How can one small protein cover a surface where nonpolar patches and exposed backbone lie among acidic and basic side chains? Burying the nonpolar parts usually pays, but each polar group that loses its water needs a new partner. Here that surface belongs to a DUF930 domain-containing protein from Stappiaceae, and the design is a three-helix minibinder of 65 residues.

Target sequence: MSATGYYASDVLKDPRSSQARQALTQVTGDDRIEQLCALEAMEQVRHTLPDFRPTRLVPHALRNSFRKDNVVFAPAGALRSNRIWYEIAYKCQLDAGGSAITAFEYALGAPIVRAQWDELGLAPIH

Starting binder: QLPPGVPEDSELGQFLNRYYNRLENQERYERKRAETGLSIFELGALEQSDETFDEAFERVRRERQ

Computed backbone of the complex, before any changes:
């Protein structure tokens, strides 16, 4: 799915998000970028797939994410929704300063077999 | 905890709860850095894979169909 809007950055600008915004600025650059992209992925899914209400996302569940230039690639993440972990892949483009997302695409895949959750470090709680 | 006046079931409340769940990822990042000296993205750049990103993306997309 290609994004038509960028929800996480807008929500973080809300004055009621000031604690979350400040906490995010205290994270190191790579970790902050990965977390911002993961938040955006969950927002994009819930806005485009109405049956999904994501609560958690692990960007590197099956394979580590990586960055080229200003684009983060997560080829094998896991998204938690409705008590199930699903495979997700996404690409998250940022501006030059790494503070705002300028393009986003995701693909939501199949449920991850419950027997694999422990091996992948995916919590069974929702 | 959520700020005063933000209901748990509101869009903002749900977003902030997802933000709090990020702590699980931060612990993973810190552990990997302690073990390897490398960030997640540096580890990903070194990781060998049979798939390019585009191949992984299309595989995941097809799995839902």
């Amino acid at each position: 799915m290609s994004a038509t809007g960028y929800y996480a950055s807008d929500v973080l600008k809300d004055p009621r998000s000031s604690q979350a915004r400040q906490a995010l600025t205290q994270v190191t650059g790579d970790d902050r970028i990965e977390q911002l992209c993961a938040l955006e992925a969950m927002e994009q899914v819930r806005h485009t797939l109405p049956d999904f209400r994501p609560t958690r996302l692990v960007p590197h569940a099956l394979r580590n994410s990586f960055r080229k230039d200003n684009v983060v690639f997560a080829p094998a993440g896991a998204l938690r929704s409705n008590r199930i972990w699903y495979e997700i892949a996404y690409k998250c483009q940022l501006d030059a300063g790494g503070s705002a997302i300028t393009a986003f695409e995701y693909a939501l895949g199949a449920p991850i077999v419950r027997a694999q959750w422990d091996e992948l470090g995916l919590a069974p709680i929702h | 905890q959520l700020p005063p006046g933000v209901p748990e079931d509101s869009e903002l409340g749900q977003f902030l709860n997802r933000y709090y769940n990020r702590l699980e990822n931060q612990e993973r990042y810190e552990r990997k850095r302690a073990e390897t000296g490398l960030s997640i993205f540096e580890l990903g750049a070194l990781e060998q894979s049979d798939e390019t990103f585009d191949e992984a993306f299309e595989r995941v997309r097809r799995e839902r169909q």

All structures and binding effects here come from calculation, not experiment. Each variant is made from, and compared with, the incumbent, the best design so far. Swapped residues are always the binder's, and the partners they touch are the target's.

Problem: What happens with tyrosine in place of Phe15, histidine in place of Phe41 and leucine in place of Val60? In helix 1, Phe15 lies against target Val11, Leu12 and Leu39; in helix 2, Phe41 meets Asp30, Glu34 and Phe66; in helix 3, Val60 touches Ala89 and Ala107.

Solution: Predicted binding is much stronger, and this variant becomes the incumbent. Tyr15 hydrogen-bonds to target Gln19 and His41 to Glu34, while Leu60 covers much the same patch as valine. Histidine plausibly suits its acidic neighbors, but the swaps share the credit.

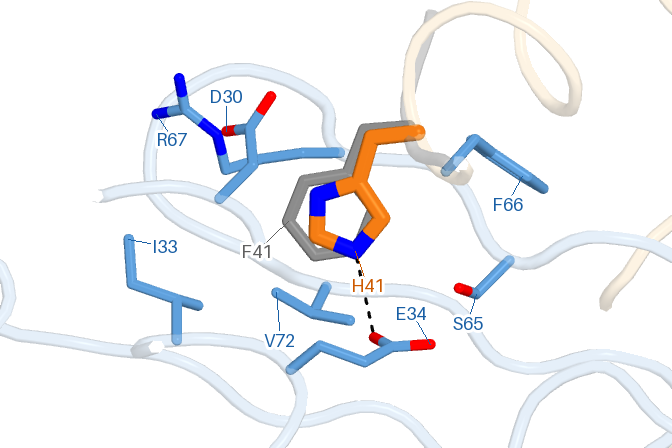
Histidine (orange) in place of Phe41 (gray), with target residues including Asp30, Glu34 and Phe66 in blue. Dashes in these pictures mark polar contacts in a single prediction; the description keeps to bonds found in a majority of the models.

Problem: How about methionine in place of Gln1, threonine in place of Tyr15 and glutamine in place of Glu24? Gln1 touches target His126, Tyr15 meets Ser17 and Gln19, and Glu24 in helix 1 forms a salt bridge with Arg56.

Solution: The calculation strongly disfavors this variant. Met1 still touches His126, but Thr15 finds no steady partner and Gln24 keeps only a hydrogen bond to Arg56. Lost reach and lost charge may both matter.

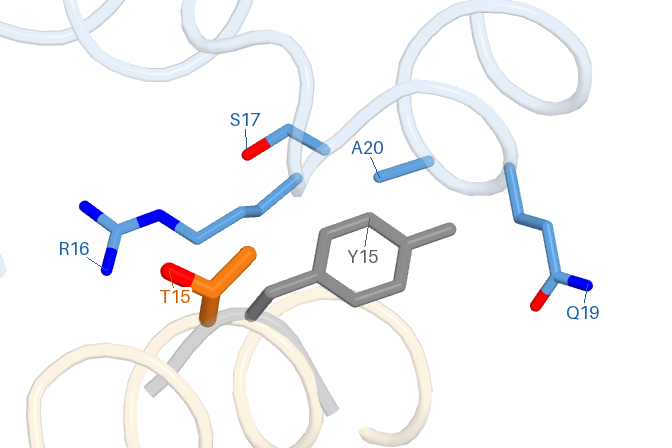
Threonine in place of Tyr15, near target Ser17 and Gln19.

Problem: Asn17 in helix 1 hydrogen-bonds to target Arg56, Ile40 in helix 2 touches His60 and Asn64, and Arg64 in helix 3 rests on Phe52, Leu108 and Gly109. What follows from leucine in place of both Asn17 and Ile40, with tyrosine in place of Arg64?

Solution: Predicted binding is much weaker. Leu17 loses the Arg56 bonds, Leu40 shifts to Glu34, and Tyr64 retains only Leu108. Any of these could be responsible.

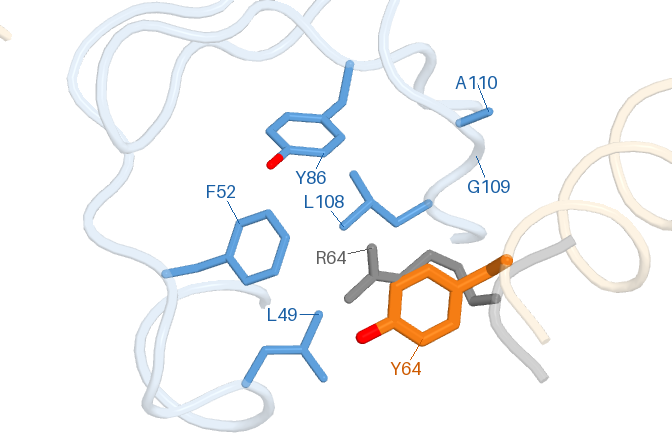
Tyrosine in place of Arg64, near target Phe52, Leu108 and Gly109.

Problem: What of arginine in place of Glu8, asparagine in place of Gln14 and glutamate in place of Tyr15? The first two only graze target Thr55 and Arg46, respectively, while Tyr15 bonds to Gln19.

Solution: Predicted binding is about the same, and the incumbent stays. Arg8 reaches from its loop to the backbone of target His126, and Glu15 bonds to the backbone of Ser17 and Ser18, perhaps making up for the lost tyrosine.

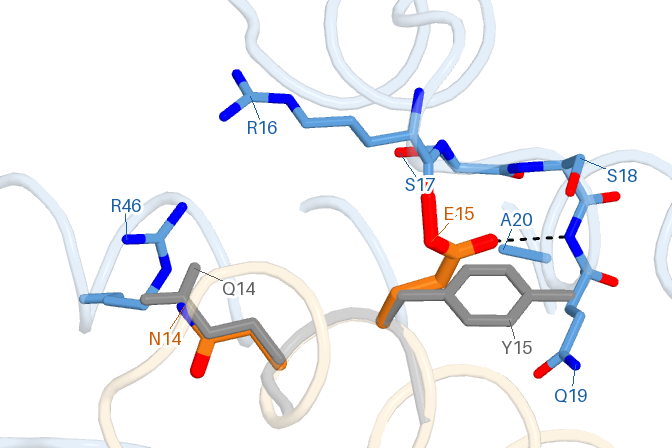
Glutamate in place of Tyr15 and asparagine in place of Gln14, with target Ser17, Ser18 and Arg46.

Problem: In helix 3, Phe53 nestles among target Phe73, Pro75 and Tyr90, and Arg61 brushes Ala107; Asn17 bonds to Arg56. What comes of alanine in place of Asn17, tryptophan in place of Phe53 and glutamine in place of Arg61?

Solution: The swaps are predicted to destabilize the complex greatly. Ala17 loses a side-chain bond to Arg56, Trp53 keeps the old neighbors and adds Ala89, and Gln61 stays peripheral. The larger ring may fit poorly, though the contacts do not explain so large a loss.

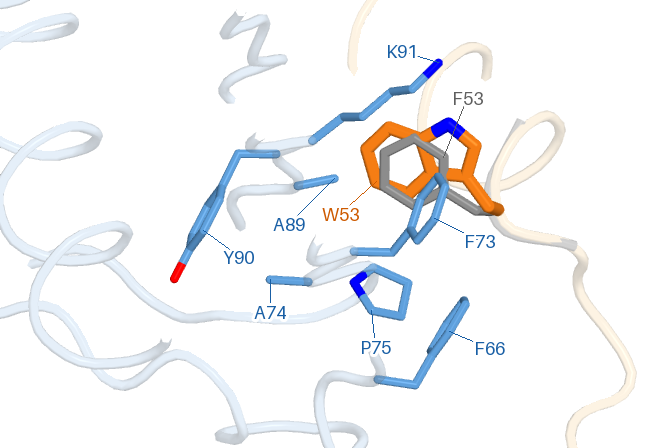
Tryptophan in place of Phe53, among target Phe73, Pro75 and Tyr90.

Problem: Glu11, early in helix 1, pairs with target Arg16 but also lies near the like-charged Asp14. What does tryptophan in place of Glu11 do?

Solution: This single swap is strongly disfavored by the calculation. Trp11 lies against both residues without a salt bridge, and binder Asn17 and Arg18 also lose contacts. The attraction to Arg16 apparently outweighs any repulsion from Asp14.

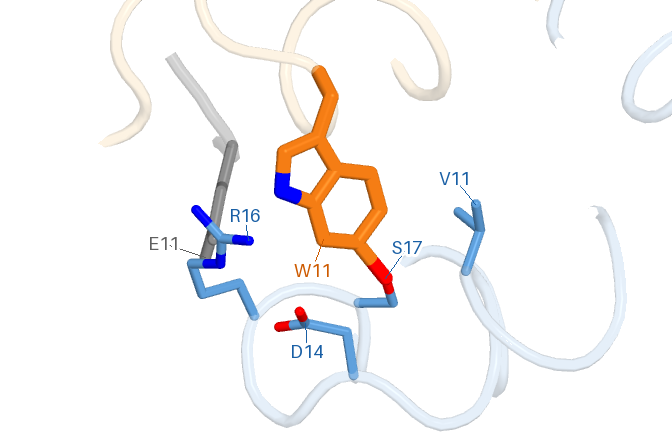
Tryptophan in place of Glu11 near target Asp14 and Arg16, with the old binder overlaid on the new pose.

Problem: What about phenylalanine in place of Tyr20, leucine in place of Ile40 and lysine in place of Arg64? Tyr20 in helix 1 skims target Arg56, Ile40 meets His60 and Asn64, and Arg64 covers Phe52 and Leu108.

Solution: Conservative as the swaps look, predicted binding is far weaker. The binder cannot be placed reliably, so its contacts offer no explanation.

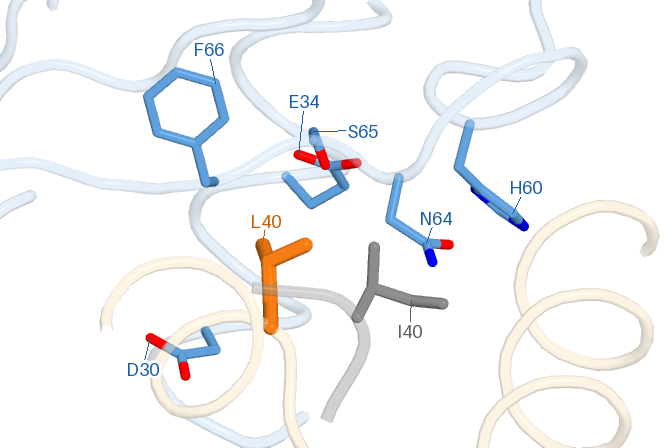
Leucine in place of Ile40, overlaid on the earlier pose near target His60 and Asn64.

Problem: Loop residue Glu47 bonds to target Asn64; in helix 3, Phe57 lies across Glu105 to Ala107 and Glu63 bonds to the Ala110 backbone. How do lysine in place of Glu47, histidine in place of Phe57 and phenylalanine in place of Glu63 fare?

Solution: The calculation heavily disfavors them and yields no trustworthy arrangement of the complex. Losing the nonpolar ring of Phe57 is one possible cause.

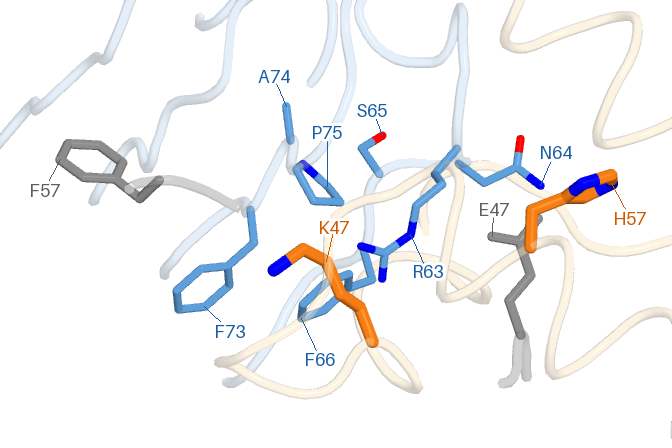
Histidine in place of Phe57 and lysine in place of Glu47, overlaid on the earlier pose with target Asn64 and Phe73.

Problem: What results from leucine in place of Ala45, threonine in place of Glu47 and valine in place of Arg64? Ala45 in helix 2 scarcely reaches target Phe66, Glu47 bonds to Asn64, and Arg64 rests on Phe52 and Leu108.

Solution: Predicted binding is much weaker, and the modelled placement is too uncertain to interpret. Every variant lacking Arg64 so far fares badly, though none isolates it.

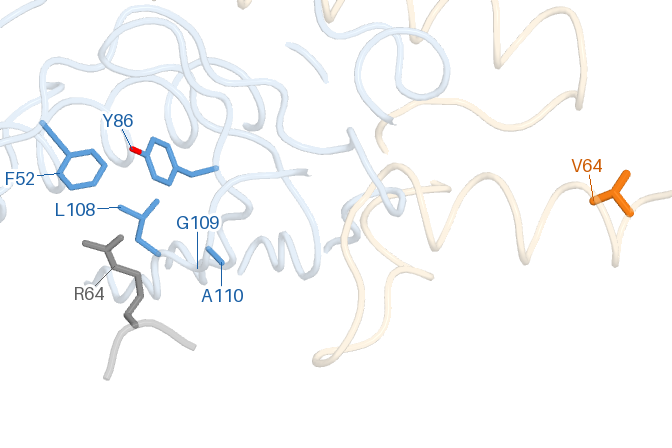
Valine in place of Arg64, overlaid on the earlier pose near target Phe52 and Leu108.

Problem: Asn17 meets target Thr55 and Arg56, Leu43 in helix 2 touches Asn64, and Phe53 sits by Phe73 and Tyr90. What of glutamine in place of Asn17, histidine in place of Leu43 and tyrosine in place of Phe53?

Solution: A large destabilization is predicted. Gln17 has no steady contact, His43 moves to target Glu119 and Leu120, and Tyr53 bonds to Glu105 and the Lys91 backbone. The new hydrogen bonds may not repay the lost contacts or the cost of burying polar groups.

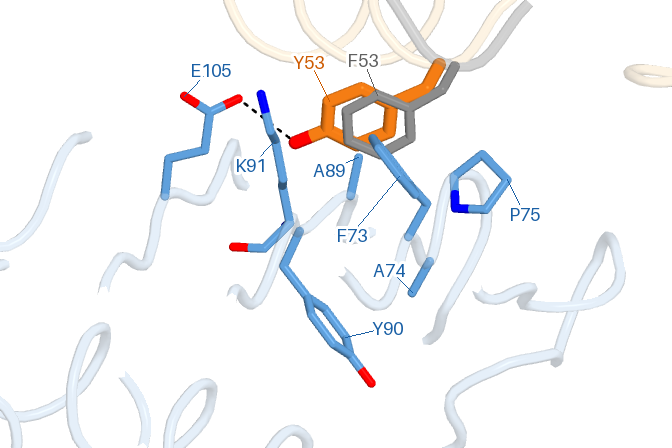
Tyrosine in place of Phe53, with target Phe73, Lys91 and Glu105.

Problem: Arg22, midway along helix 1, lies against target Ala23, Leu24 and Gln35. What does leucine in place of Arg22 do?

Solution: The swap is predicted to stabilize the complex and is carried forward. Leu22 touches Leu24 and Gln35, and its backbone bonds to Gln35. Arginine has no salt bridge here, so leucine probably supplies the packing without burying an unpaired charge.

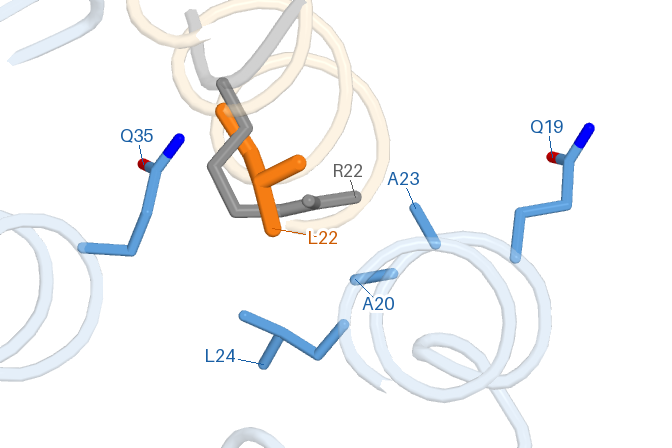
Leucine in place of Arg22, beside target Ala23, Leu24 and Gln35.

Problem: Tyr15 now bonds to target Asp14, Glu47 to Asn64, and Glu63 to Ala110, close to the acidic Glu87. How about arginine in place of Tyr15, lysine in place of Glu47 and isoleucine in place of Glu63?

Solution: The calculation has no clear preference, so the incumbent remains. Arg15 bonds to the backbone of target Arg16 despite their like charges, Lys47 loses its hold, and Ile63 covers Gly109 and Ala110. Gains and losses may cancel.

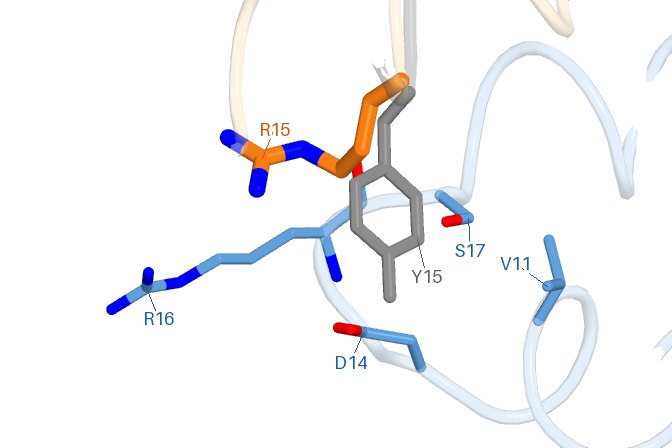
Arginine in place of Tyr15, near target Asp14 and Arg16.

Problem: Tyr15 touches target Val11 and Arg16 as well as bonding to Asp14. What happens with phenylalanine in place of Tyr15, which removes only a hydroxyl?

Solution: Predicted binding is weaker. The ring returns to its starting site by target Leu12 and Leu39, and binder Glu11 trades its salt bridge with Arg16 for one with Arg46. The hydroxyl seems to help hold this end of the helix against the target's polar loop.

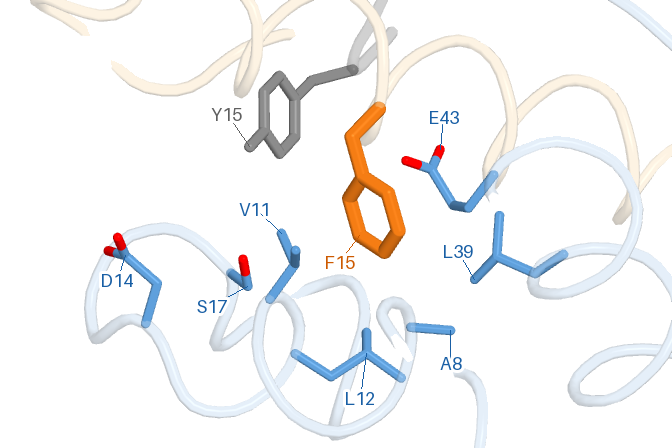
Phenylalanine in place of Tyr15, with target Val11, Leu12, Asp14 and Leu39.

Problem: What follows from aspartate in place of Glu47, proline in place of Ser49 and tyrosine in place of Glu63? Loop residues Glu47 and Ser49 bond to target Asn64 and Arg63, respectively, and Glu63 bonds to Ala110 near Glu87.

Solution: This variant is favored by the calculation and becomes the incumbent. Asp47 keeps a bond to Asn64, Pro49 leans on target Arg63, and Tyr63 covers Gly109 and Ala110. A stiffer loop and less repulsion from Glu87 may both contribute.

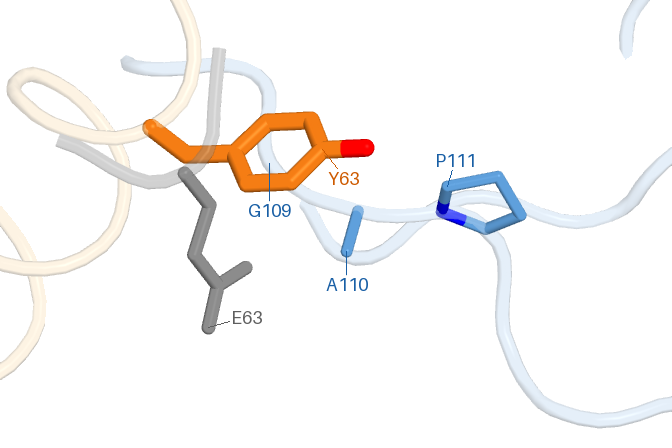
Tyrosine in place of Glu63, beside target Gly109, Ala110 and Pro111.

Problem: Glu11 pairs with target Arg16, Asn17 bonds to Arg56, and loop residue Ser39 bonds to Asp30. What of tryptophan in place of Glu11, glutamine in place of Asn17 and histidine in place of Ser39?

Solution: The swaps are predicted to destabilize the complex. Gln17 keeps Arg56 and His39 bonds to Asp31, but Trp11 gives up the salt bridge and binder Tyr15 loses Asp14. Removing Glu11 is again a likely cost.

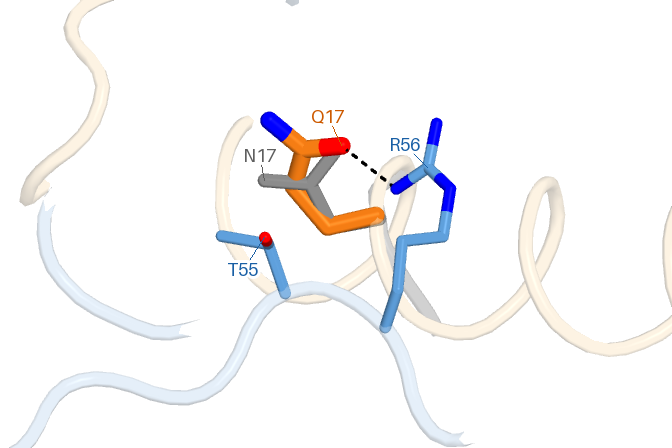
Glutamine in place of Asn17, beside target Thr55 and Arg56.

Problem: How do isoleucine in place of Glu11, methionine in place of Gln26 and phenylalanine in place of Leu60 fare? Glu11 pairs with target Arg16, Gln26 in helix 1 bonds to Asp31 and Gln35, and Leu60 covers Ala89 and Ala107.

Solution: The calculation disfavors them. Phe60 keeps leucine's partners, but Ile11 merely touches Arg16 and Met26 retains only Val27. The missing polar interactions probably account for the loss.

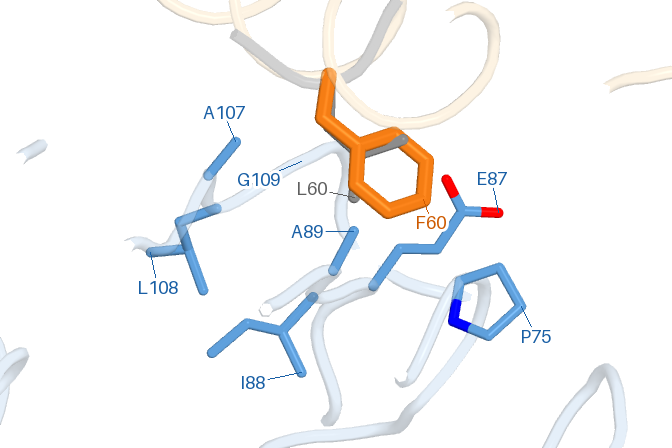
Phenylalanine in place of Leu60, near target Glu87, Ala89 and Ala107.

Problem: Ala45 grazes target Phe66, Leu60 spans Glu87 to Ala89, and Tyr63 covers Gly109 and Ala110. What comes of leucine in place of Ala45, glutamine in place of Leu60 and valine in place of Tyr63?

Solution: Predicted binding hardly changes, and the incumbent stays. Leu45 reaches Phe66 and Lys68, Val63 keeps tyrosine's partners, and Gln60 adds bonds to Glu87 and nearby backbone, perhaps offsetting the burial of its amide.

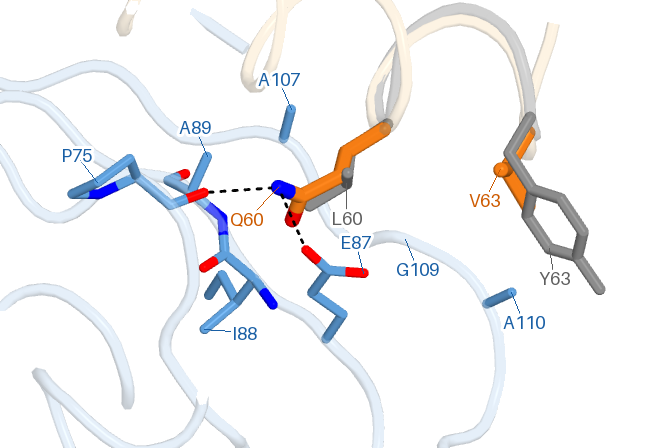
Glutamine in place of Leu60 and valine in place of Tyr63, with target Glu87, Ala89 and Ala110.

Problem: What about leucine in place of Asn17, serine in place of Ile40 and tryptophan in place of His41? Asn17 bonds to target Arg56, Ile40 touches His60, Asn64 and Ser65, and His41 bonds to Asp30 and Glu34.

Solution: The calculation finds little difference, and the swaps are not kept. Leu17 loses Arg56, Ser40 bonds to Asn64, and Trp41 still bonds to Glu34. Its ring NH may stand in for histidine's.

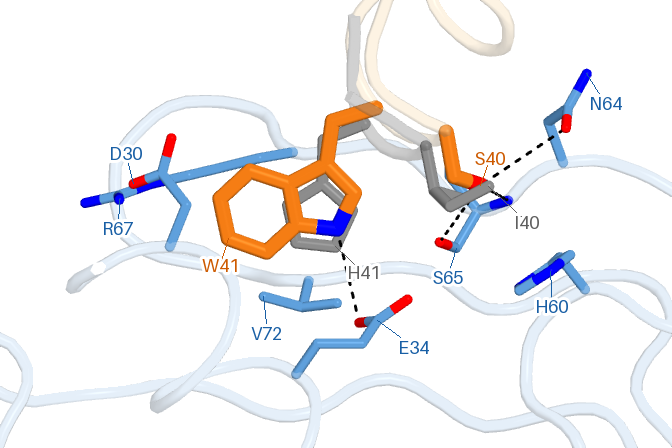
Tryptophan in place of His41 and serine in place of Ile40, with target Asp30, Glu34 and Asn64.

The best design overall carries Tyr15, Leu22, His41, Asp47, Pro49, Leu60 and Tyr63. Its predicted binding is much stronger than the starting binder's, and its interface is modelled with confidence.

Final binder: QLPPGVPEDSELGQYLNRYYNLLENQERYERKRAETGLSIHELGALDQPDETFDEAFERLRRYRQ

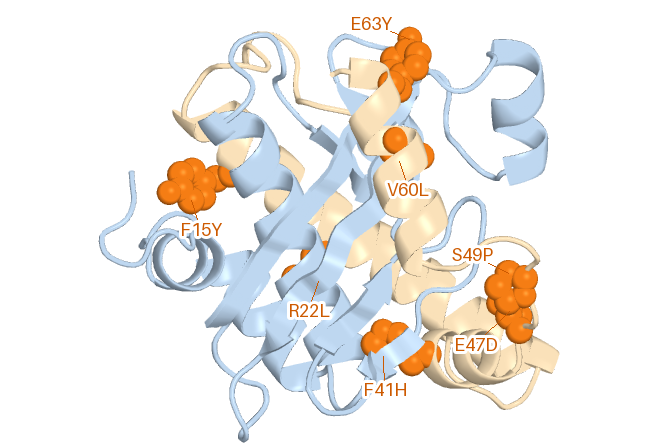
The final complex, with the target pale blue, the binder pale orange and side chains that differ from the start as orange spheres.

What, then, does this target want? Along binder helix 1, single swaps give the clearest evidence: the predictions favor glutamate at 11 facing target Arg16, tyrosine over phenylalanine at 15, and leucine over arginine at 22. Glutamate and arginine, which also reach the target's polar loop, appear tolerated at 15. Binder Glu24 and Gln26 supply polar partners for target Arg56, Asp31 and Gln35.

Elsewhere the evidence comes from combined swaps and is less certain. The predictions favor a ring that can donate a hydrogen bond at binder position 41, facing target Glu34, and a loop carrying Asp47 and Pro49. In helix 3 they favor keeping Phe53, Phe57 and Arg64, while 60 appears to accept leucine or glutamine and 63 several uncharged side chains. They argue against a nonpolar residue at 11, a short one at 15, a larger ring at 53, and giving up a well-matched salt bridge merely to add bulk.